# Fitting a nanobody to a Sphingomonas DUF6894 protein

The surface this nanobody covers is made of strands, a neighbouring helix and nearby loops, with hydrophobic side chains lying among charged ones. It belongs to a DUF6894 domain-containing protein from Sphingomonas, and the sequence here may be just one domain of it. All structures and outcomes described are computed, not measured.

Target sequence: MPAYRFRLCTPDHVSHLSEQRELPDLRQAMIAAHGVARRVLRRHRLSTPLHGTLDIEDEAQQPVARILLTDLARQIS

Starting nanobody: QLQLVESGGGLVQAGGSMRLSCAASRNINLLLLGWHRQAPGKQRELVAKILLEYADYADSVKGRFTISRDNTKNTVYLQMNSLKVEDTAVYYCAAYDLLTDAEYWGQGTQVTVSS

Backbone model:
Amino acid sequence: MPAYRFRLCTPDHVSHLSEQRELPDLRQAMIAAHGVARRVLRRHRLSTPLHGTLDIEDEAQQPVARILLTDLARQIS
Amino acid sequence: QLQLVESGGGLVQAGGSMRLSCAASRNINLLLLGWHRQAPGKQRELVAKILLEYADYADSVKGRFTISRDNTKNTVYLQMNSLKVEDTAVYYCAAYDLLTDAEYWGQGTQVTVSS
Repeated sequence: MPAYRFRLCTPDHVSHLSEQRELPDLRQAMIAAHGVARRVLRRHRLSTPLHGTLDIEDEAQQPVARILLTDLARQIS
Repeated sequence: QLQLVESGGGLVQAGGSMRLSCAASRNINLLLLGWHRQAPGKQRELVAKILLEYADYADSVKGRFTISRDNTKNTVYLQMNSLKVEDTAVYYCAAYDLLTDAEYWGQGTQVTVSS
């Protein structure tokens, strides 16, 4: 089963936190990524908005998707 | 499963300082980490939370408390300065797993601030 890495990044991409999960394909990885992003936005209700990205990498560490957290926050506000 | 173990609590005089630690049993990446407290007869309240480099605080502790994390040690800290008697409570470490939606709580550590 392919591995995907979920990377939560600051806007300058200097700081990041990541975790790996095995998922059947990119479609399922994108579903999981949207779940993480929504949880960040709903649970991380800080007075200072989180400005950053959630990046997805494949097994070869190639970037395959990026979610901009500020853009998603505007869409669901 | 994730285990959280708090340490560093105890007795301190008002105006003093104390640092709490919370050791996690595995990496703390993609966890929303926080400290909560519960004084006798009161509801548990959020004190501080941190994700990445972004921290947020309850109004009652702003400017006095600092949350931080050390991912290489799987540890989150709460530095408490200018302590007041009102800060007396059991302090709980909490983690929310952004991948699984699971919540984890430590057993708590007592902080007692004497006048």

Numbering runs sequentially along each chain, without an antibody scheme. Each step makes replacements in the binder's CDR loops, starting from the best design so far, called the working design.

## The helix end and the strand edge

What happens on changing leucine 32 to arginine and tyrosine 54 to asparagine? The leucine rests against target Arg43 and His44, the tyrosine against target Leu50. The pair is predicted to be severely damaging, and the binder has no reliable placement. Repulsion from Arg43 or loss of the aromatic ring could be responsible.

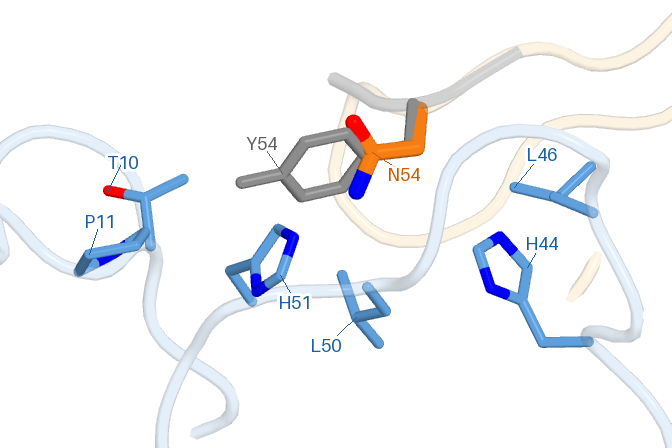
Tyrosine 54 to asparagine, overlaid on the earlier pose near target His44, Leu46 and Leu50, with the old side chain gray, the new one orange and target residues blue. Throughout, dashed lines are the polar contacts of just the one model drawn; the discussion ignores those that don't recur across predictions.

Binder Leu30 lies against target Leu8, Leu17, Ser18 and Glu19, so how does leucine 30 to histidine fare? It is predicted to be damaging. Histidine keeps only Leu17, and binder Asn29 loses its hydrogen bond to the Ser18 backbone. This patch probably prefers a more hydrophobic side chain.

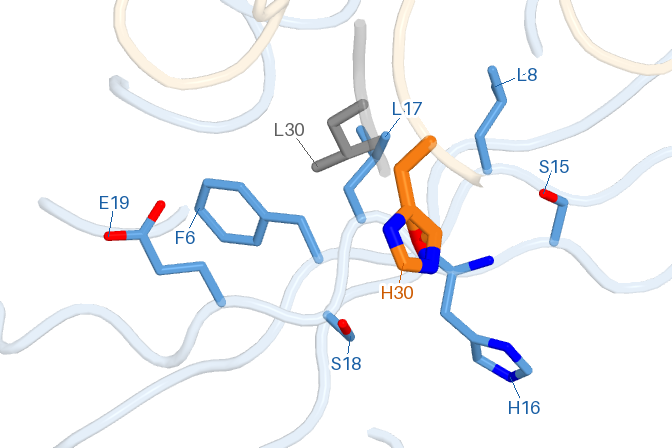
Leucine 30 to histidine, beside target Leu8, Leu17 and Ser18.

What about leucine 32 to tyrosine with leucine 99 to tryptophan? The first leucine touches target Arg43 and His44, the second target Phe6, Glu19, Arg21 and Val36. The replacements are predicted to be tolerated, with no real change, and are not kept. Tyr32 hydrogen-bonds to His44 and Trp99 trades Glu19 for target Ala32, but contacts lost by binder Leu30 and Leu51 may offset any gain.

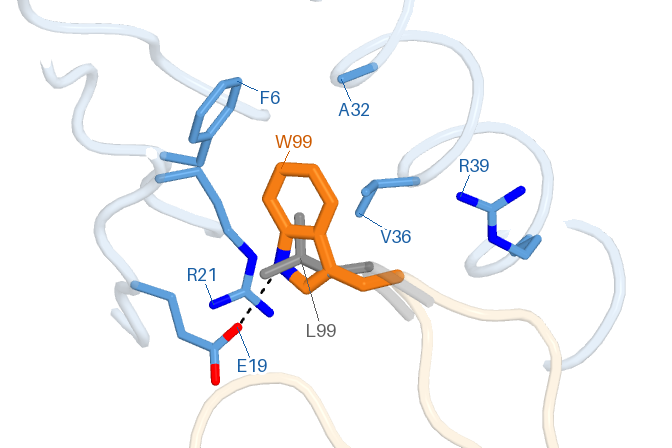
Leucine 99 to tryptophan, among target Phe6, Arg21, Ala32 and Val36.

In CDR2, Leu52 meets target Leu8, Cys9 and Ser15 through Leu17. What follows from leucine 52 to phenylalanine? This step is predicted to be damaging. No dependable pose emerges, so crowding by the ring is only a guess.

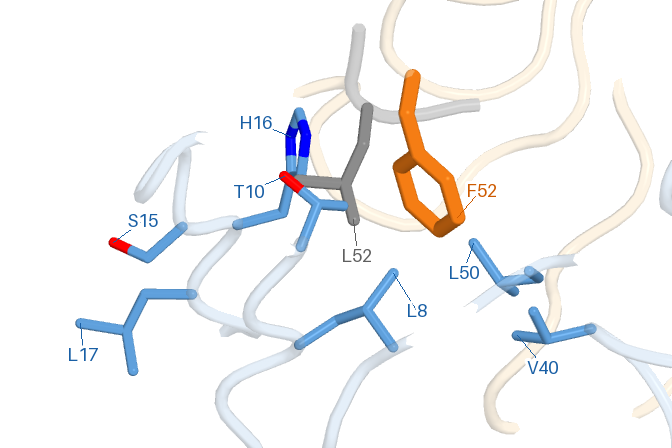
Leucine 52 to phenylalanine, near target Leu8, Leu17 and Leu50.

## The helix face and the adjoining strands

How does CDR3 respond to tyrosine 96 to tryptophan, leucine 98 to glutamine and aspartate 101 to tryptophan? All three original residues touch target Arg39, while the tyrosine also reaches Arg43 and the leucine Val40. The combination is predicted to be severely damaging and leaves the pose uncertain. Added bulk, lost hydrophobic surface and a lost negative charge beside the arginines are all possible causes.

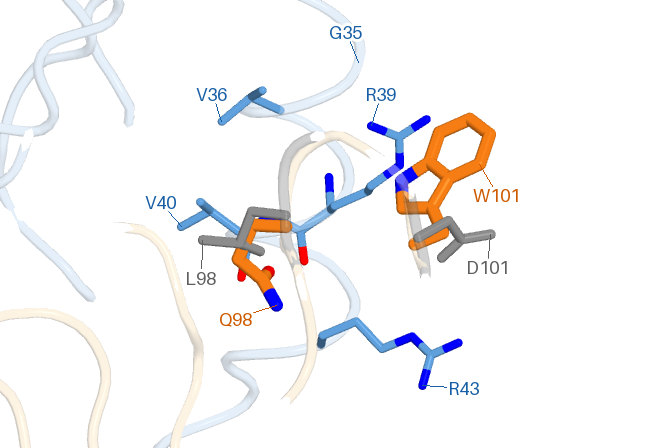
Leucine 98 to glutamine and aspartate 101 to tryptophan, overlaid on the earlier pose near target Arg39, Val40 and Arg43.

Binder Asn29 hydrogen-bonds to the backbone of target Ser18. What does asparagine 29 to threonine do? On its own it is predicted to be severely damaging, and the complex cannot be placed with confidence. A short, branched threonine may fail to reach the strand or may reshape the loop.

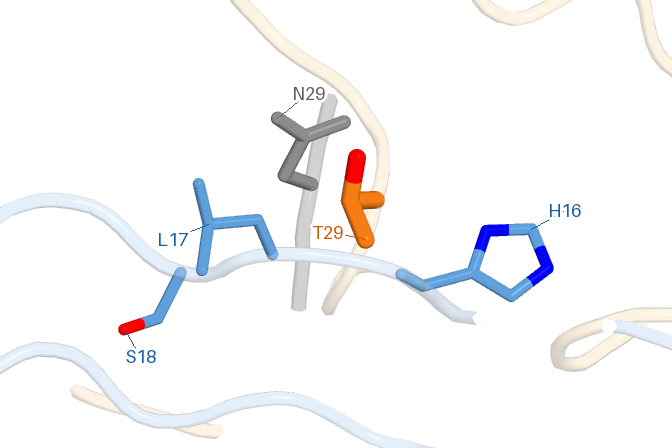
Asparagine 29 to threonine, beside target His16, Leu17 and Ser18.

What comes of asparagine 27 to tyrosine, lysine 49 to tyrosine and tyrosine 96 to tryptophan? On the target, the asparagine grazes Glu19, the lysine touches Leu46 and hydrogen-bonds to the Arg43 backbone, and the tyrosine meets Arg39 and Arg43. Together they are predicted to be severely damaging. Three larger side chains may not fit, though there is no trustworthy pose to show it.

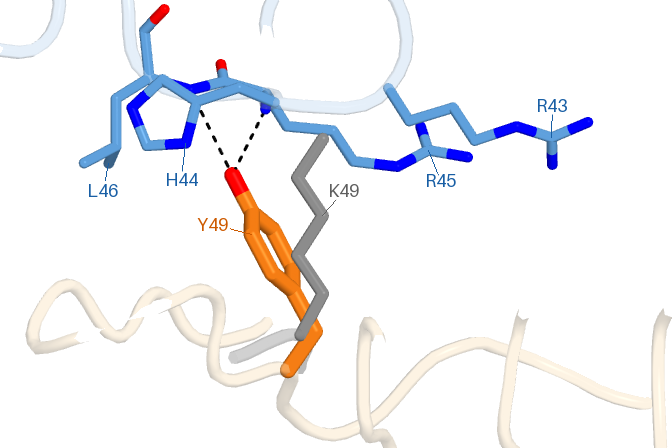
Lysine 49 to tyrosine, near target Arg43, His44 and Leu46.

And leucine 99 to phenylalanine, where the leucine sits among target Phe6, Glu19, Arg21 and Val36? This replacement is predicted to be advantageous and enters the working design. Phe99 keeps those neighbours and its backbone hydrogen bond to target Arg39. Binder Leu30 now reaches Phe6, and binder Arg26 forms a salt bridge with Glu19 while approaching the like-charged Arg21. The ring probably fills the space between strand and helix better than leucine does.

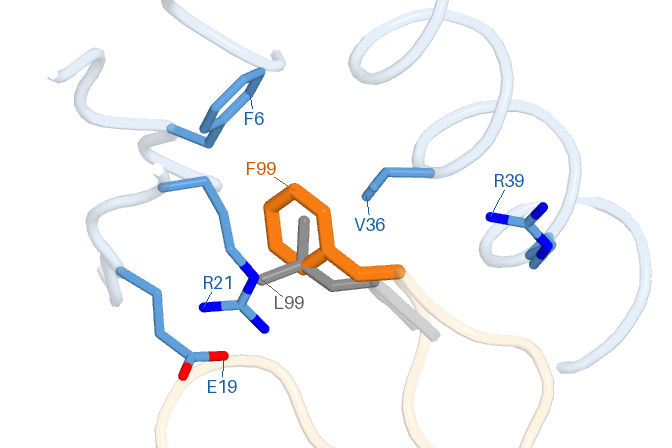
Leucine 99 to phenylalanine, among target Phe6, Glu19, Arg21, Val36 and Arg39.

## The strands facing CDR1

Binder Asn29 now touches target Leu17 as well as bonding to Ser18, while binder Thr100 has no steady partner. How do asparagine 29 to aspartate and threonine 100 to aspartate fare? They are predicted to be damaging. Asp100 forms a salt bridge with target Arg21, but Asp29 bonds to the Leu17 backbone instead, and binder Arg26 loses its bridge to target Glu19. A shift in CDR1 may outweigh the new charge pair.

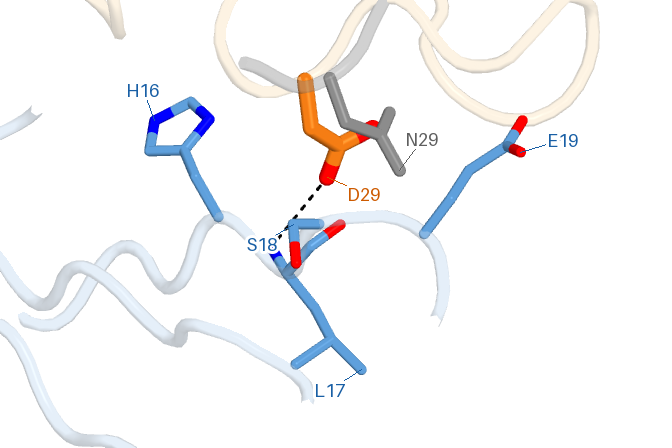
Asparagine 29 to aspartate, along target His16 through Glu19.

What of leucine 30 to isoleucine with phenylalanine 99 to methionine? Both original residues touch target Phe6 and Glu19, the leucine also covering Leu8 and Leu17, and the ring Arg21 and Val36. The step is predicted to be severely damaging. Ile30 touches only target Ser18, Met99 loses Glu19, and binder Asn29 loses its bond to the strand. Shape seems to matter even among hydrophobic residues, though neither replacement is isolated.

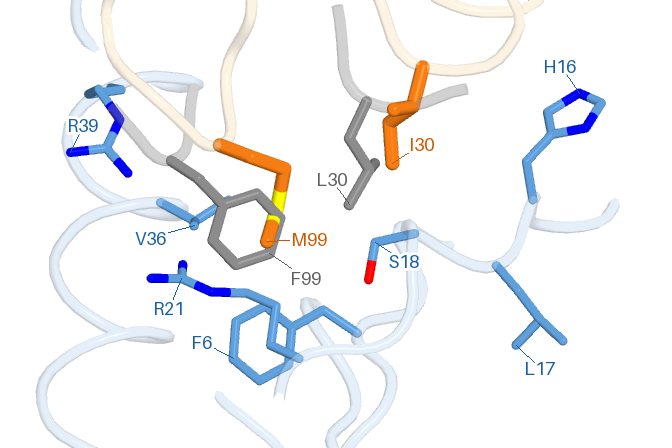
Phenylalanine 99 to methionine and leucine 30 to isoleucine, near target Phe6, Ser18 and Val36.

Binder Arg26 pairs with target Glu19 close to Arg21, and binder Leu30 covers target Phe6, Leu8, Leu17 and Glu19. What is the effect of arginine 26 to leucine with leucine 30 to lysine? It is predicted to be damaging. Leu26 finds no lasting contact, while Lys30 pairs with Glu19 and bonds to the target's Ser18 backbone. These polar links apparently do not repay the lost hydrophobic packing.

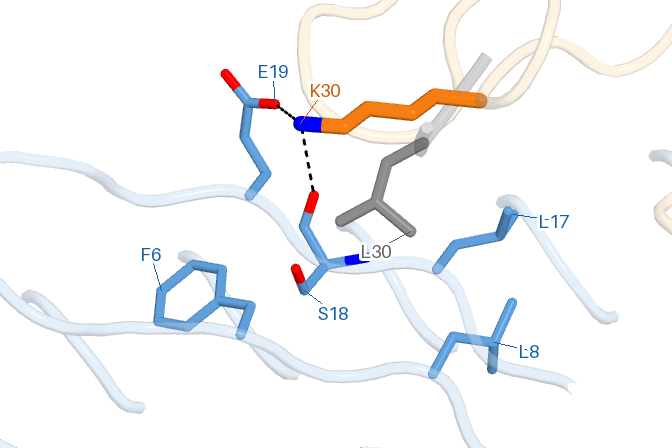
Leucine 30 to lysine, beside target Leu17, Ser18 and Glu19.

Where do asparagine 29 to aspartate, leucine 30 to phenylalanine and leucine 32 to aspartate lead? The asparagine meets target Leu17 and Ser18, Leu30 covers the same strand patch as before, and Leu32 leans on target Arg43. The set is predicted to be advantageous, and all three join the working design.

Asp29 keeps the bond to the Ser18 backbone, and Asp32 forms a salt bridge with Arg43. Phe30 spreads across target Phe6, Arg7, Leu8, Leu17, Ser18, Glu19, Val36 and Leu54. Broader packing and matched charge are plausible reasons, but the credit cannot be divided.

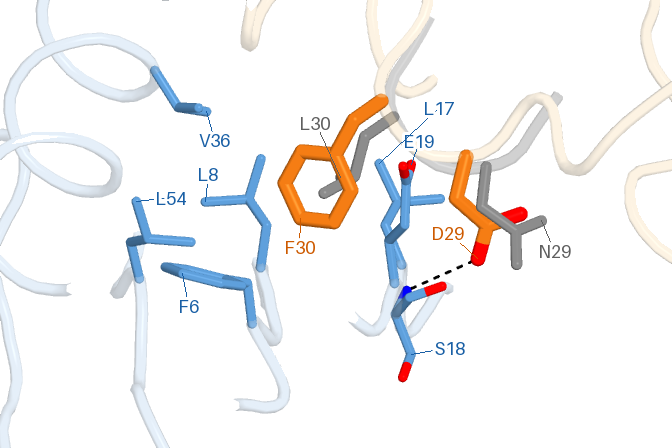
Leucine 30 to phenylalanine and asparagine 29 to aspartate, near target Phe6, Leu8, Ser18 and Val36.

## The helix arginines and the surface under CDR2

Binder Tyr96 lies along target Arg39 and Arg43 and hydrogen-bonds to Arg42. What does tyrosine 96 to serine bring? It is predicted to be tolerated, coming out about level, and the working design stays as it is. Ser96 hydrogen-bonds to Arg43, and binder Asp101 gains a salt bridge there, perhaps compensating for the missing ring.

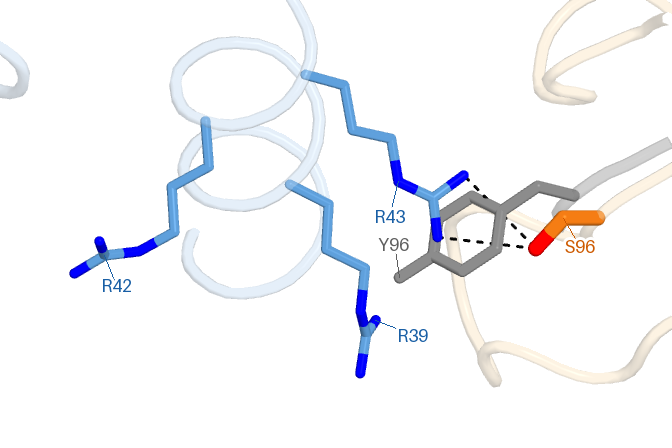
Tyrosine 96 to serine, beside target Arg39, Arg42 and Arg43.

How about aspartate 29 to tyrosine with tyrosine 54 to asparagine? The aspartate holds target Leu17 and Ser18, and the tyrosine touches target His44 and Leu50. This pair is predicted to be damaging. Tyr29 bonds to the target backbone at Leu8 instead of Ser18, and binder Phe30 loses Leu17 and Ser18. Asn54 hydrogen-bonds to His44 but gives up Leu50. Either disturbance could explain the decline.

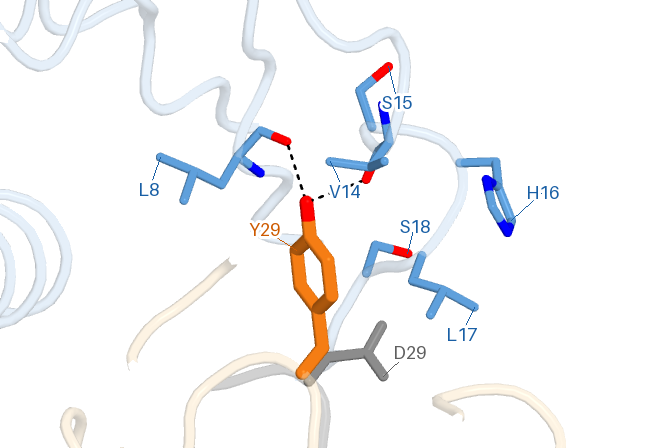
Aspartate 29 to tyrosine, near target Leu8, Leu17 and Ser18.

What if leucine 52 to isoleucine accompanies tyrosine 96 to serine? The leucine touches target Leu8, Leu17 and Leu50, and the tyrosine meets the helix arginines. The combination is predicted to be advantageous, and both are carried forward. Ile52 keeps Leu8 and Leu17, Ser96 bonds to target Arg43, and binder Asn27 gains a bond to the target's Ser18 backbone. Since serine alone changes little, isoleucine probably contributes, by itself or jointly with it, although its own contacts do not show why.

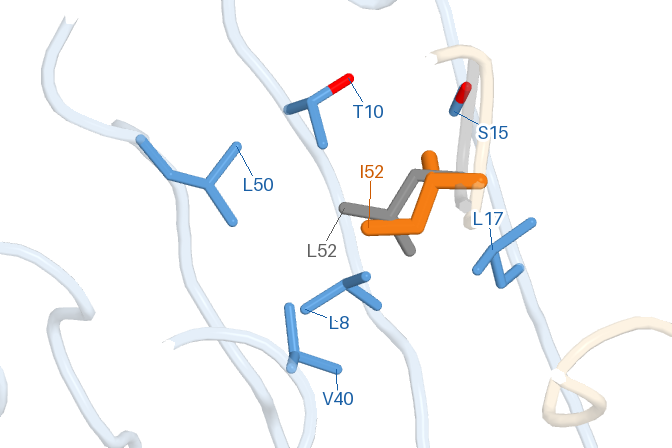
Leucine 52 to isoleucine, near target Leu8, Leu17 and Leu50.

Binder Asp32 pairs with target Arg43, and binder Phe99 nestles among target Phe6, Arg21, Ala32 and Val36. What happens with aspartate 32 to leucine and phenylalanine 99 to leucine? Restoring these starting residues is predicted to be severely damaging. Leu32 touches only target His44, Leu99 exchanges Ala32 for target Glu19, and binder Asn27 lets go of the strand. Losing the salt bridge, the ring or both is the likely cause.

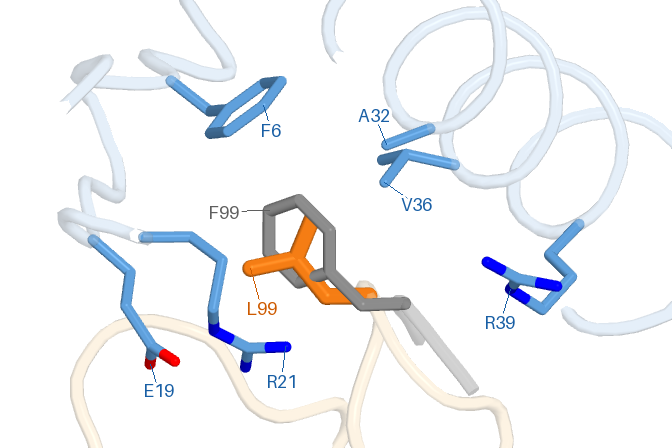
Phenylalanine 99 to leucine, among target Phe6, Arg21, Ala32 and Val36.

What results from lysine 49 to aspartate, tyrosine 54 to serine and threonine 100 to glutamate? On the target, the lysine only brushes Arg43, the tyrosine covers His44, Leu46 and Leu50, and the threonine skims Arg21 and Arg39. The step is predicted to be severely damaging. Asp49 and Glu100 form salt bridges with Arg43 and Arg21 respectively, but Ser54 leaves both leucines, and binder Ser96 loses its bond to Arg43. Exposed charge pairs may be worth less than the packing surrendered.

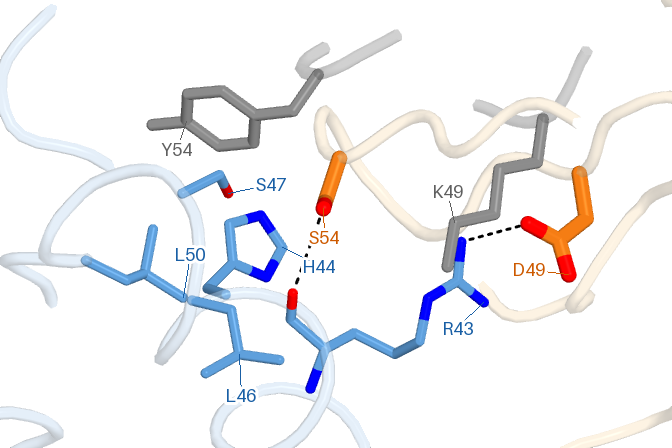
Tyrosine 54 to serine and lysine 49 to aspartate, near target Arg43, His44, Leu46 and Leu50.

## The whole interface

The best design carries Asp29, Phe30, Asp32, Ile52, Ser96 and Phe99. Together these replacements are predicted to be highly advantageous relative to the start, and the interface is modelled with confidence.

Final nanobody: QLQLVESGGGLVQAGGSMRLSCAASRNIDFLDLGWHRQAPGKQRELVAKILIEYADYADSVKGRFTISRDNTKNTVYLQMNSLKVEDTAVYYCAASDLFTDAEYWGQGTQVTVSS

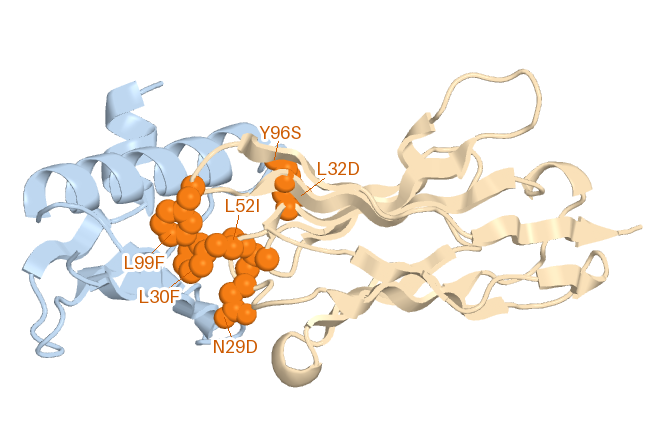
The final complex, with the target pale blue, the binder pale orange and side chains that differ from the start as orange spheres.

What does this target want from a binder? The predictions favor phenylalanines at binder positions 30 and 99, both reaching target Phe6 and Val36, although only Phe99 is tested alone. They favor asparagine or aspartate at 29 when it bonds to the target's Ser18 backbone, and an aliphatic residue such as isoleucine at 52, against target Leu8 and Leu17.

Along the helix, the favored design sets binder Asp32 against target Arg43 and binder Asp101 against both Arg39 and Arg43, while the backbones of binder Leu98 and Phe99 hydrogen-bond to Arg39. Serine suffices at binder position 96, and binder Tyr54 stays over target His44, Leu46 and Leu50.

In the binder, the predictions disfavor threonine at 29, histidine at 30 and phenylalanine at 52. With less certainty, because they appear only in combinations, they also disfavor tyrosine at 29, lysine or isoleucine at 30, arginine at 32, small polar residues at 54, tryptophan at 96 and acids at 100. They favor new salt bridges only where the hydrophobic packing and the hydrogen bond to the target's Ser18 backbone are largely preserved.